# Designing a nanobody against YbeY

The target is endoribonuclease YbeY from Burkholderiales.

Target sequence: MAGNKANQVANMAGKKRRTAAKGAFLELTLRMVGRDESQALNKQFRGKDSPTNVLTFGYEPLPEAVADLVFCLPVLTHEALQQNKSVGDHFLHMAIHGALHALGFDHQTEPEALVMEDLERALLARLGIPDPYAIGQAVAN

Starting nanobody, numbered sequentially along the chain: QVQLQESGGGLVQPGGSLRLSCAASGTIRNAIYLGWYRQAPGKERELVASIPVFGSPKYAESVEGRFTISRDNVKNTLYLQMNSLKPEDTAMYYCRDINRDSWGQGTQVTVSS

Predicted starting complex, target first:
Amino acid sequence: MAGNKANQVANMAGKKRRTAAKGAFLELTLRMVGRDESQALNKQFRGKDSPTNVLTFGYEPLPEAVADLVFCLPVLTHEALQQNKSVGDHFLHMAIHGALHALGFDHQTEPEALVMEDLERALLARLGIPDPYAIGQAVAN
Amino acid sequence: QVQLQESGGGLVQPGGSLRLSCAASGTIRNAIYLGWYRQAPGKERELVASIPVFGSPKYAESVEGRFTISRDNVKNTLYLQMNSLKPEDTAMYYCRDINRDSWGQGTQVTVSS
């Protein structure tokens, strides 16, 4: 999930908003793929020859951000089982994670990671989802 | 940082065709968003076509149906096939790795009756 979900869906259907005076939005296309396709994409774009839970492809930055998120359902399902959480909760966490990447957040350093994780916790809390970092879970690239 | 070099420009009659190429010193295979831009004399640089990882390429309205952007990861090259050329297409054409904000040096296309 990224920012304002209702606004995002409307923007995808209508391409771009008219001259919104102060609107910022994120248009996301969510794609579900299997292990082989995830692995191929991860190798091609990240140099890693393995499947991964979510890949983010950012095309346009804010204020009219556009990105693709590609989820590997088998990886997500396996991770959710191992973490004793629902696949839905795990998916929403990974979608928020990918959306923050599309908006320019990163977690290459400890300060960046703390900022990004705090945002993830705050957004998930608004959805009624428990803190994913309380169980020490690492997130995808 | 990827270095980009355009080629394939030249002088062509209206209605003719040209194919522009953009070679990279690194690989374009891992580029997320690639595009062609052009700048006519006295005008601002404008997007002509862009190609994302998924879905269809995007085109400026003025070139839709006449130009085709494509990429060839084996040859490590971005292409712009330009058909049905018009004098209004006269411009310096640039390739760009949009996400990395890297530009080529440009190749001149002149459409002259």
């Amino acid at each position: 999930m990224a920012g304002n979900k209702a606004n995002q869906v409307a923007n995808m259907a209508g391409k771009k908003r008219r001259t919104a005076a102060k609107g910022a939005f994120l248009e996301l296309t969510l794609r579900m793929v299997g292990r082989d396709e995830s692995q191929a994409l991860n190798k091609q774009f990240r140099g890693k020859d393995s499947p991964t839970n979510v890949l983010t492809f950012g095309y346009e930055p804010l204020p009219e951000a556009v990105a693709d998120l590609v989820f590997c359902l088998p990886v997500l399902t396996h991770e959710a089982l191992q973490q004793n959480k629902s696949v839905g909760d795990h998916f929403l966490h990974m979608a928020i994670h990918g959306a923050l990447h599309a908006l320019g957040f990163d977690h290459q350093t400890e300060p960046e990671a703390l900022v990004m994780e705090d945002l993830e916790r705050a957004l998930l809390a608004r959805l009624g989802i428990p803190d994913p970092y309380a169980i020490g879970q690492a997130v995808a690239n | 940082q990827v270095q980009l070099q355009e080629s394939g420009g030249g002088l062509v009659q209206p209605g003719g065709s040209l194919r522009l190429s953009c070679a990279a010193s690194g690989t374009i295979r891992n580029a997320i968003y690639l595009g062609w831009y052009r700048q006519a004399p006295g005008k601002e640089r404008e997007l002509v076509a862009s190609i994302p990882v998924f879905g269809s390429p995007k085109y400026a309205e003025s070139v839709e149906g006449r130009f085709t952007i494509s990429r060839d990861n084996v040859k490590n090259t971005l292409y712009l096939q330009m058909n049905s050329l018009k004098p209004e297409d006269t411009a310096m054409y640039y390739c760009r790795d949009i996400n990395r904000d890297s530009w080529g040096q440009g190749t001149q296309v002149t459409v002259s009756s």

All structures and outcomes here are computed predictions, evaluated at the binding interface, and none has been measured.

## CDR1 and CDR2 around target Tyr59

What does N30G + L34M + P52A do? In the binder, Pro52 of CDR2 rests against target Tyr59, while in CDR1 Asn30 grazes target Gln44 and Phe45 and Leu34 makes no lasting contact. Predicted affinity is lower. Ala52 still meets Tyr59 and binder Ile32 gains contact with target Phe45, but binder Arg29 loses its backbone hydrogen bond to Gln44. A more flexible CDR1 might be responsible, though no substitution is tested alone.

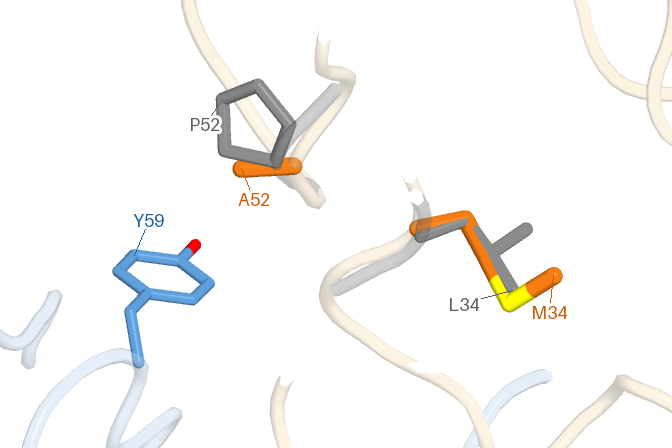
P52A and L34M with target Tyr59, showing old side chains in gray, new ones in orange and target residues in blue. Dashes in these pictures mark polar contacts in a single prediction; some don't hold up in repeat predictions, and the text doesn't count them.

What happens with Y33N alone? Tyr33, in the binder's CDR1, lies against target Tyr59 and Glu60. The substitution is expected to reduce affinity greatly, and no reliable binding arrangement emerges. Asparagine is probably too small to replace the broad surface of the ring.

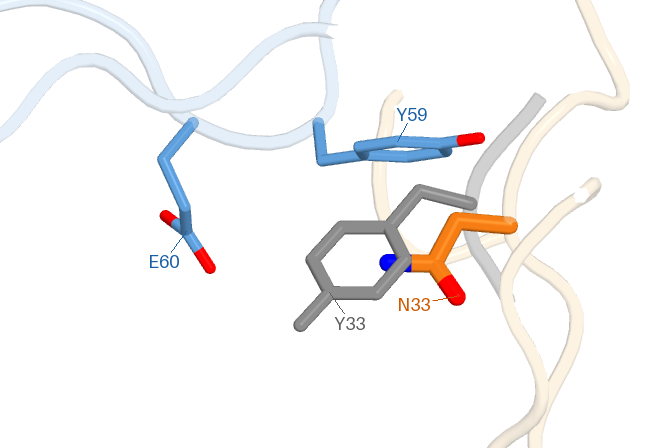
Y33N with target Tyr59 and Glu60.

How does R29L + V53H + N99D fare? Binder Arg29 contacts target Gln44, and Asn99 in CDR3 hydrogen-bonds to the backbone of target Gly58. Binder Val53 sits against target Phe45, Phe57 and Tyr59, with a backbone hydrogen bond to Tyr59. This design is far inferior by the score and cannot be placed confidently on the target. A bulkier, polar histidine may fit poorly among those rings, but the other substitutions could also contribute.

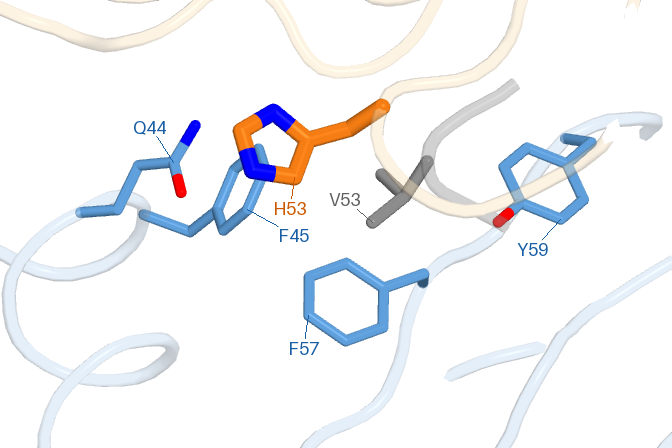
V53H laid onto the earlier design's pose, with target Gln44, Phe45, Phe57 and Tyr59.

What about R29F + Y33N + N99L? These replace the binder residues touching target Gln44, the Tyr59 and Glu60 pair, and the Gly58 backbone, respectively. Predicted affinity is much lower, again without a dependable model of the complex. Y33N had that effect by itself, so we learn little about the other substitutions.

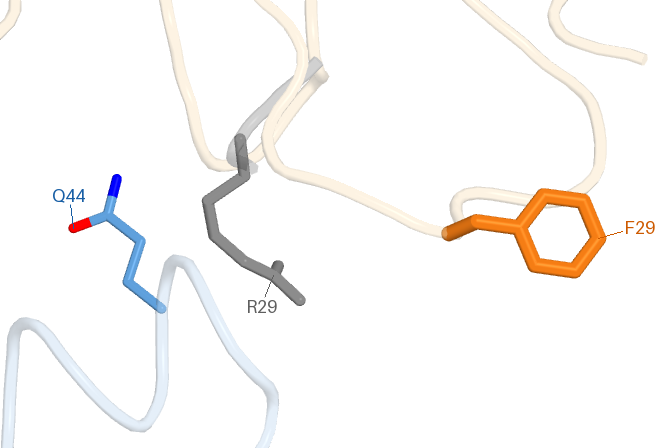
R29F laid onto the earlier design's pose, with target Gln44.

What follows from Y33T + P52F + G55Y? Binder Tyr33 and Pro52 both contact target Tyr59, and Gly55 in CDR2 only brushes target Arg31. The combination is expected to reduce affinity. Tyr55 hydrogen-bonds to Arg31 and Phe52 meets Tyr59, but Thr33 has no stable partner. The binder shifts: its Ile32 leaves Tyr59 for target Phe45 and Arg46, and its Arg29 lets go of target Gln44. The new contacts apparently fail to make up for those lost, and the starting sequence remains the working design.

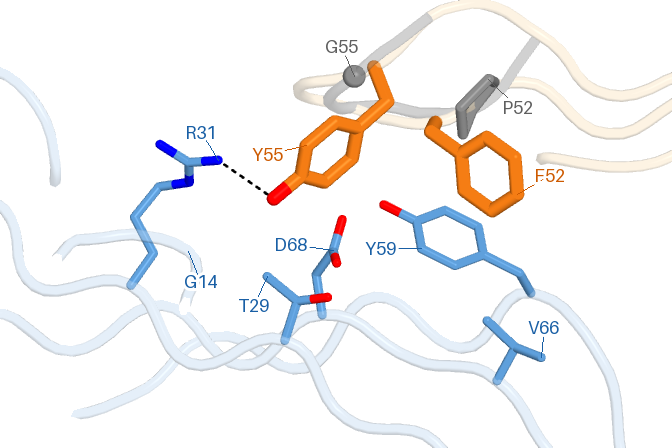
G55Y and P52F with target residues including Arg31, Tyr59, Val66 and Asp68.

What does P52G do on its own? It removes the binder's proline ring from beside target Tyr59. Predicted affinity is higher, and this becomes the working design. Gly52 hardly reaches Tyr59, binder Val53 stops packing against it, and binder Arg29 eases away from target Gln44. These losses do not explain the gain. Glycine may let CDR2 adopt a more comfortable backbone shape.

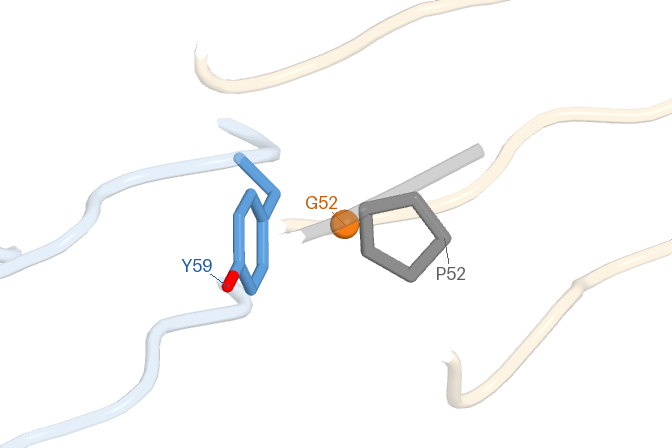
P52G with target Tyr59.

## CDR1 along the target's helix and strand

How does R29Q + N30S + N99K compare? In the working design, Arg29 only skims the target's helical Gln44 and Phe45, Asn30 lies against both, and Asn99 bonds to the target's Gly58 backbone. The new design is superior by the score, and all three substitutions are carried forward. Gln29 settles against target Arg46 and Gly47. Ser30 keeps the packing and adds hydrogen bonding to Gln44, including a link between the backbones, while Lys99 preserves the Gly58 bond. A small polar residue at 30 and a neutral one near Arg46 plausibly fit the helix better, although the credit belongs to the set.

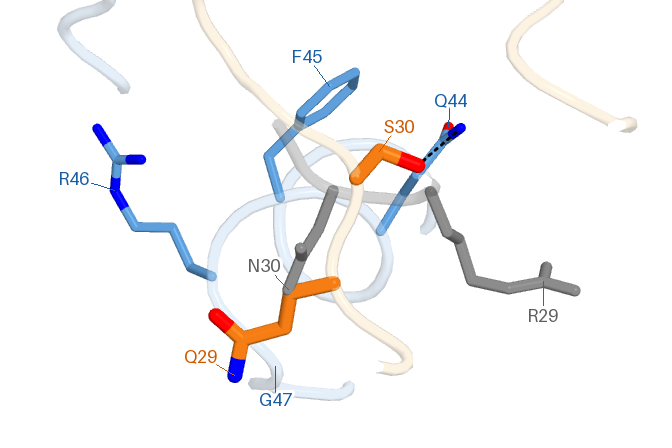
R29Q and N30S with target Gln44, Phe45, Arg46 and Gly47, the old binder laid onto the new pose.

What is the effect of S30F + Y33F + F54Y? Binder Ser30 bonds to target Gln44, and Tyr33 by now hydrogen-bonds to target Glu60. Phe54 in CDR2 nestles among target Arg31, Leu41, Phe57, Asp68 and Val70. Predicted affinity is far lower. Phe30 keeps only the backbone part of the hydrogen bonding, and Phe33 cannot bond to Glu60. Tyr54 bonds to target Glu37 and Asp68 but loses Phe57, and binder Lys99 releases Gly58. Both removing hydroxyls and adding one to a largely nonpolar site may be costly.

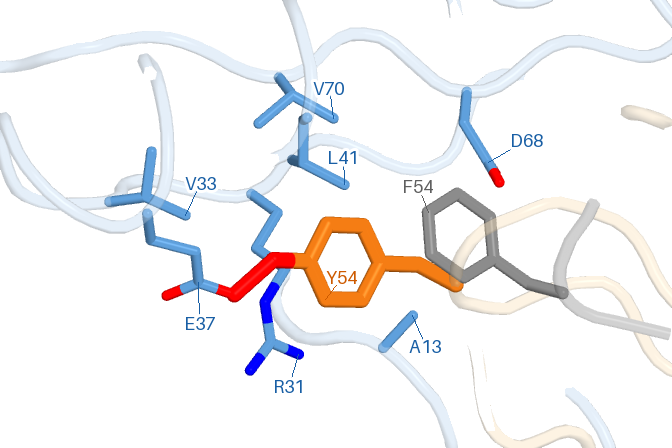
F54Y with target residues including Arg31, Glu37, Leu41, Asp68 and Val70.

Where does Y33R lead? Binder Tyr33 covers target Tyr59 and bonds to the acidic Glu60. This substitution is expected to reduce affinity sharply. Yet Arg33 touches both residues, forms a salt bridge with Glu60 and hydrogen-bonds to the Tyr59 backbone. The only contact lost elsewhere is between binder Gln29 and target Gly47, so the contacts hardly explain the drop. As with asparagine, the missing rigid aromatic ring is a likely cause.

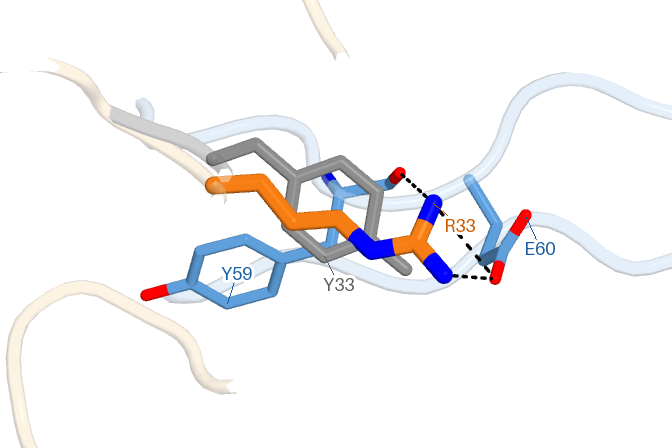
Y33R with target Tyr59 and Glu60.

## CDR2 against target Phe45 and Phe57

What does V53I change? Binder Val53 leans on target Phe45 and Phe57 and makes a backbone hydrogen bond to Tyr59. Predicted affinity is about the same, and the working design keeps valine. Ile53 reproduces these contacts, suggesting that its extra carbon fits but adds little.

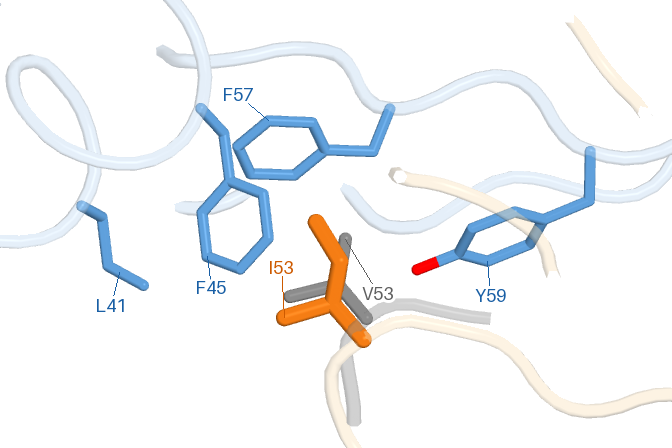
V53I with target Leu41, Phe45, Phe57 and Tyr59.

How does Y33E + V53L + F54L perform? Binder Tyr33 lies by target Tyr59 and Glu60, while Val53 and Phe54 share contact with target Phe57. The design is far inferior by the score, with no trustworthy placement on the target. Losing both aromatic rings and putting a negative charge near Glu60 are plausible causes that this design cannot separate.

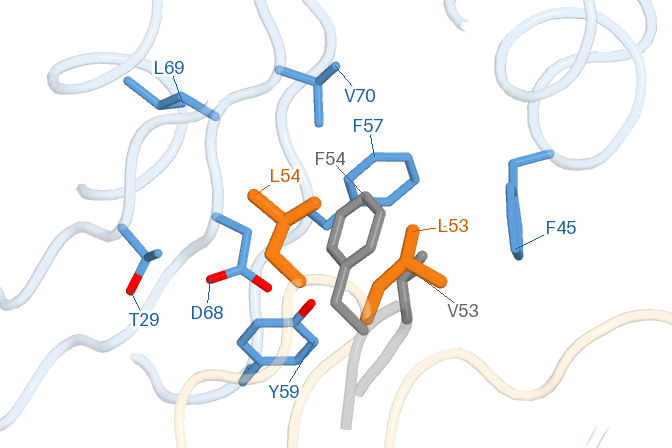
F54L and V53L with target residues including Phe45, Phe57, Tyr59, Asp68 and Val70.

And V53L by itself? It replaces just the binder valine against target Phe45 and Phe57. Predicted affinity is lower. Leu53 keeps the local contacts, and binder Lys58 gains a salt bridge with target Glu27. However, binder Ser30 and framework Asn73 lose backbone hydrogen bonds to target Gln44, and binder Gln29 leaves Gly47. Valine and isoleucine branch next to the backbone, whereas leucine branches farther out, which may nudge the binder away from the helix.

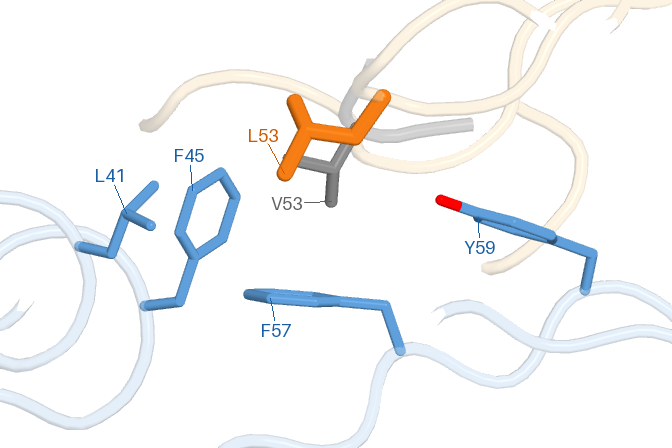
V53L with target Leu41, Phe45, Phe57 and Tyr59.

What comes of Q29N + S30G + F54W? Binder Gln29 and Ser30 hold the target's stretch from Gln44 to Gly47, and Phe54 occupies the site lined by target Leu41, Phe57 and Val70. Together these substitutions are expected to reduce affinity considerably. Asn29 moves to Gln44, and Gly30 loses the hydrogen bonding there. Trp54 reaches target Thr29 but gives up Leu41 and Phe57. A looser hold on the helix and an oversized ring could each contribute.

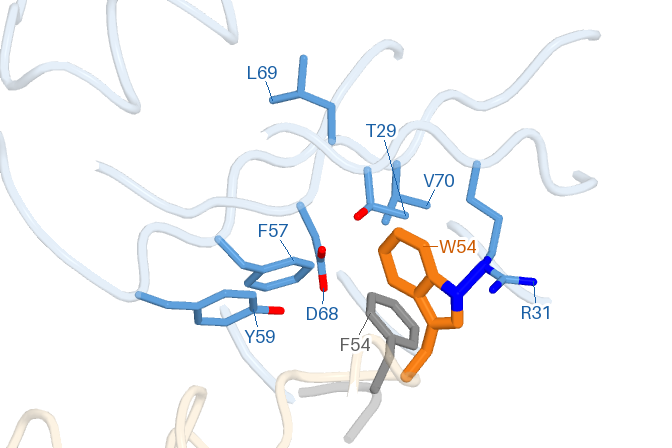
F54W with target residues including Thr29, Arg31, Phe57, Asp68 and Val70.

## CDR2 across the target's strands

What does I28T + S56R + P57T do? Binder Ile28 in CDR1 lightly touches target Gln44, and Ser56 and Pro57 in CDR2 have no consistent partners. Predicted affinity is higher, making this the working design. Arg56 forms a salt bridge with target Glu27, hydrogen-bonds to Thr29 and rests on Val66, despite the like charge of nearby target Lys16. Thr28 and Thr57 add no contacts. Arginine's reach therefore seems the likeliest explanation, although replacing the proline could also help the loop.

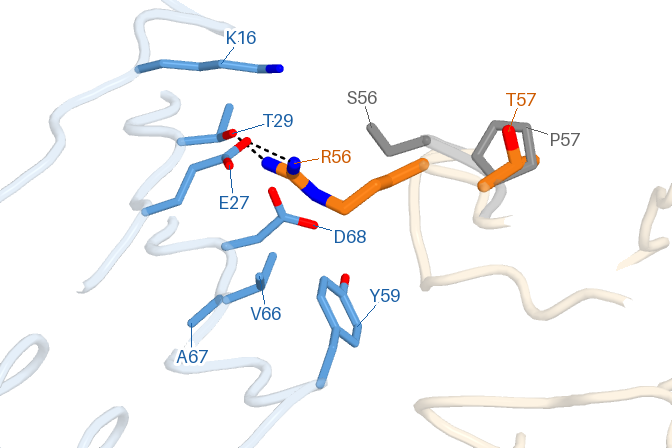
S56R and P57T with target residues including Lys16, Glu27, Thr29 and Val66.

How does G52E + F54M + K58R turn out? Binder Gly52 scarcely meets target Tyr59, Phe54 fills its site beside target Phe57, and Lys58 now forms a salt bridge with target Glu60. The design is inferior by the score and is set aside. Glu52 contacts Tyr59 but brings negative charge near target Asp68. Met54 retains only target Arg31 and Leu41, and Arg58 loses the salt bridge. Repulsion and thinner packing probably both play a part.

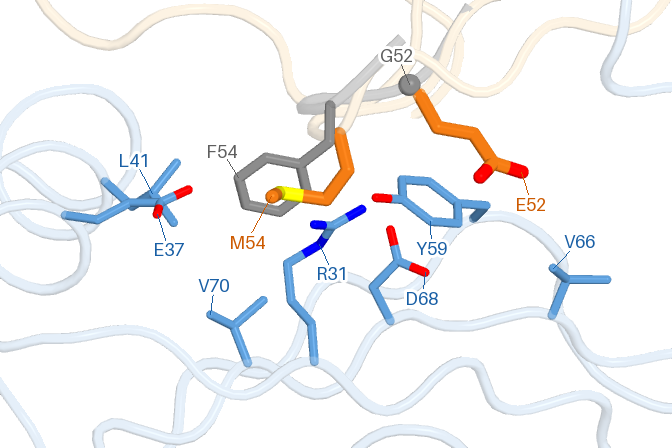
F54M and G52E with target residues including Arg31, Leu41, Tyr59 and Asp68, the old binder laid onto the new pose.

## The whole interface

The best design carries I28T + R29Q + N30S + P52G + S56R + P57T + N99K. Its predicted affinity is far higher than that of the starting nanobody, and its interface is modelled with confidence.

Final sequence: QVQLQESGGGLVQPGGSLRLSCAASGTTQSAIYLGWYRQAPGKERELVASIGVFGRTKYAESVEGRFTISRDNVKNTLYLQMNSLKPEDTAMYYCRDIKRDSWGQGTQVTVSS

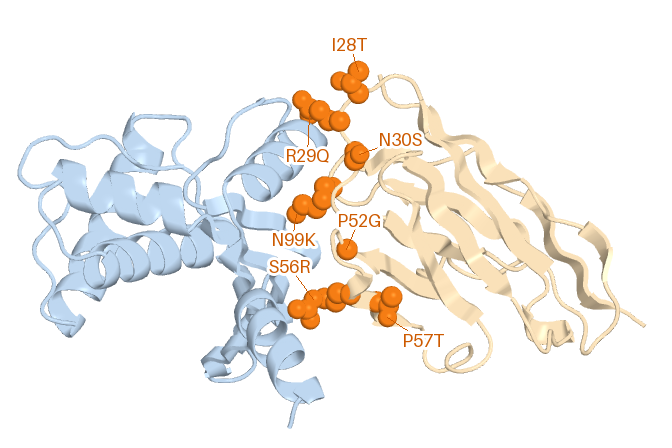
The whole final complex, with the target pale blue, the binder pale orange and side chains that differ from the start as orange spheres.

At the center of the interface, the predictions favor binder Tyr33 against target Tyr59 and Glu60, with Ile32 on target Phe57 and Tyr59. Binder position 53 suits valine or isoleucine, and position 52 does best with glycine. They also favor keeping Phe54 among target Leu41, Phe57 and Val70, though its replacements were tried only in combinations.

Around that center, the favored design has neutral Gln29 by target Arg46, small polar Ser30 bonding to target Gln44, and long, positive Arg56 reaching target Glu27. Binder Asn73 also bonds to Gln44, while Lys58 pairs with target Glu60 and Lys99 bonds to the target's Gly58 backbone.

The predictions argue against losing the ring at binder position 33 or putting leucine at 53. Less certainly, they discourage glycine or a bulky ring at 30 and an acid at 52. A new hydrogen bond or salt bridge looks most useful when the aromatic packing and the hold on the target's helix stay intact.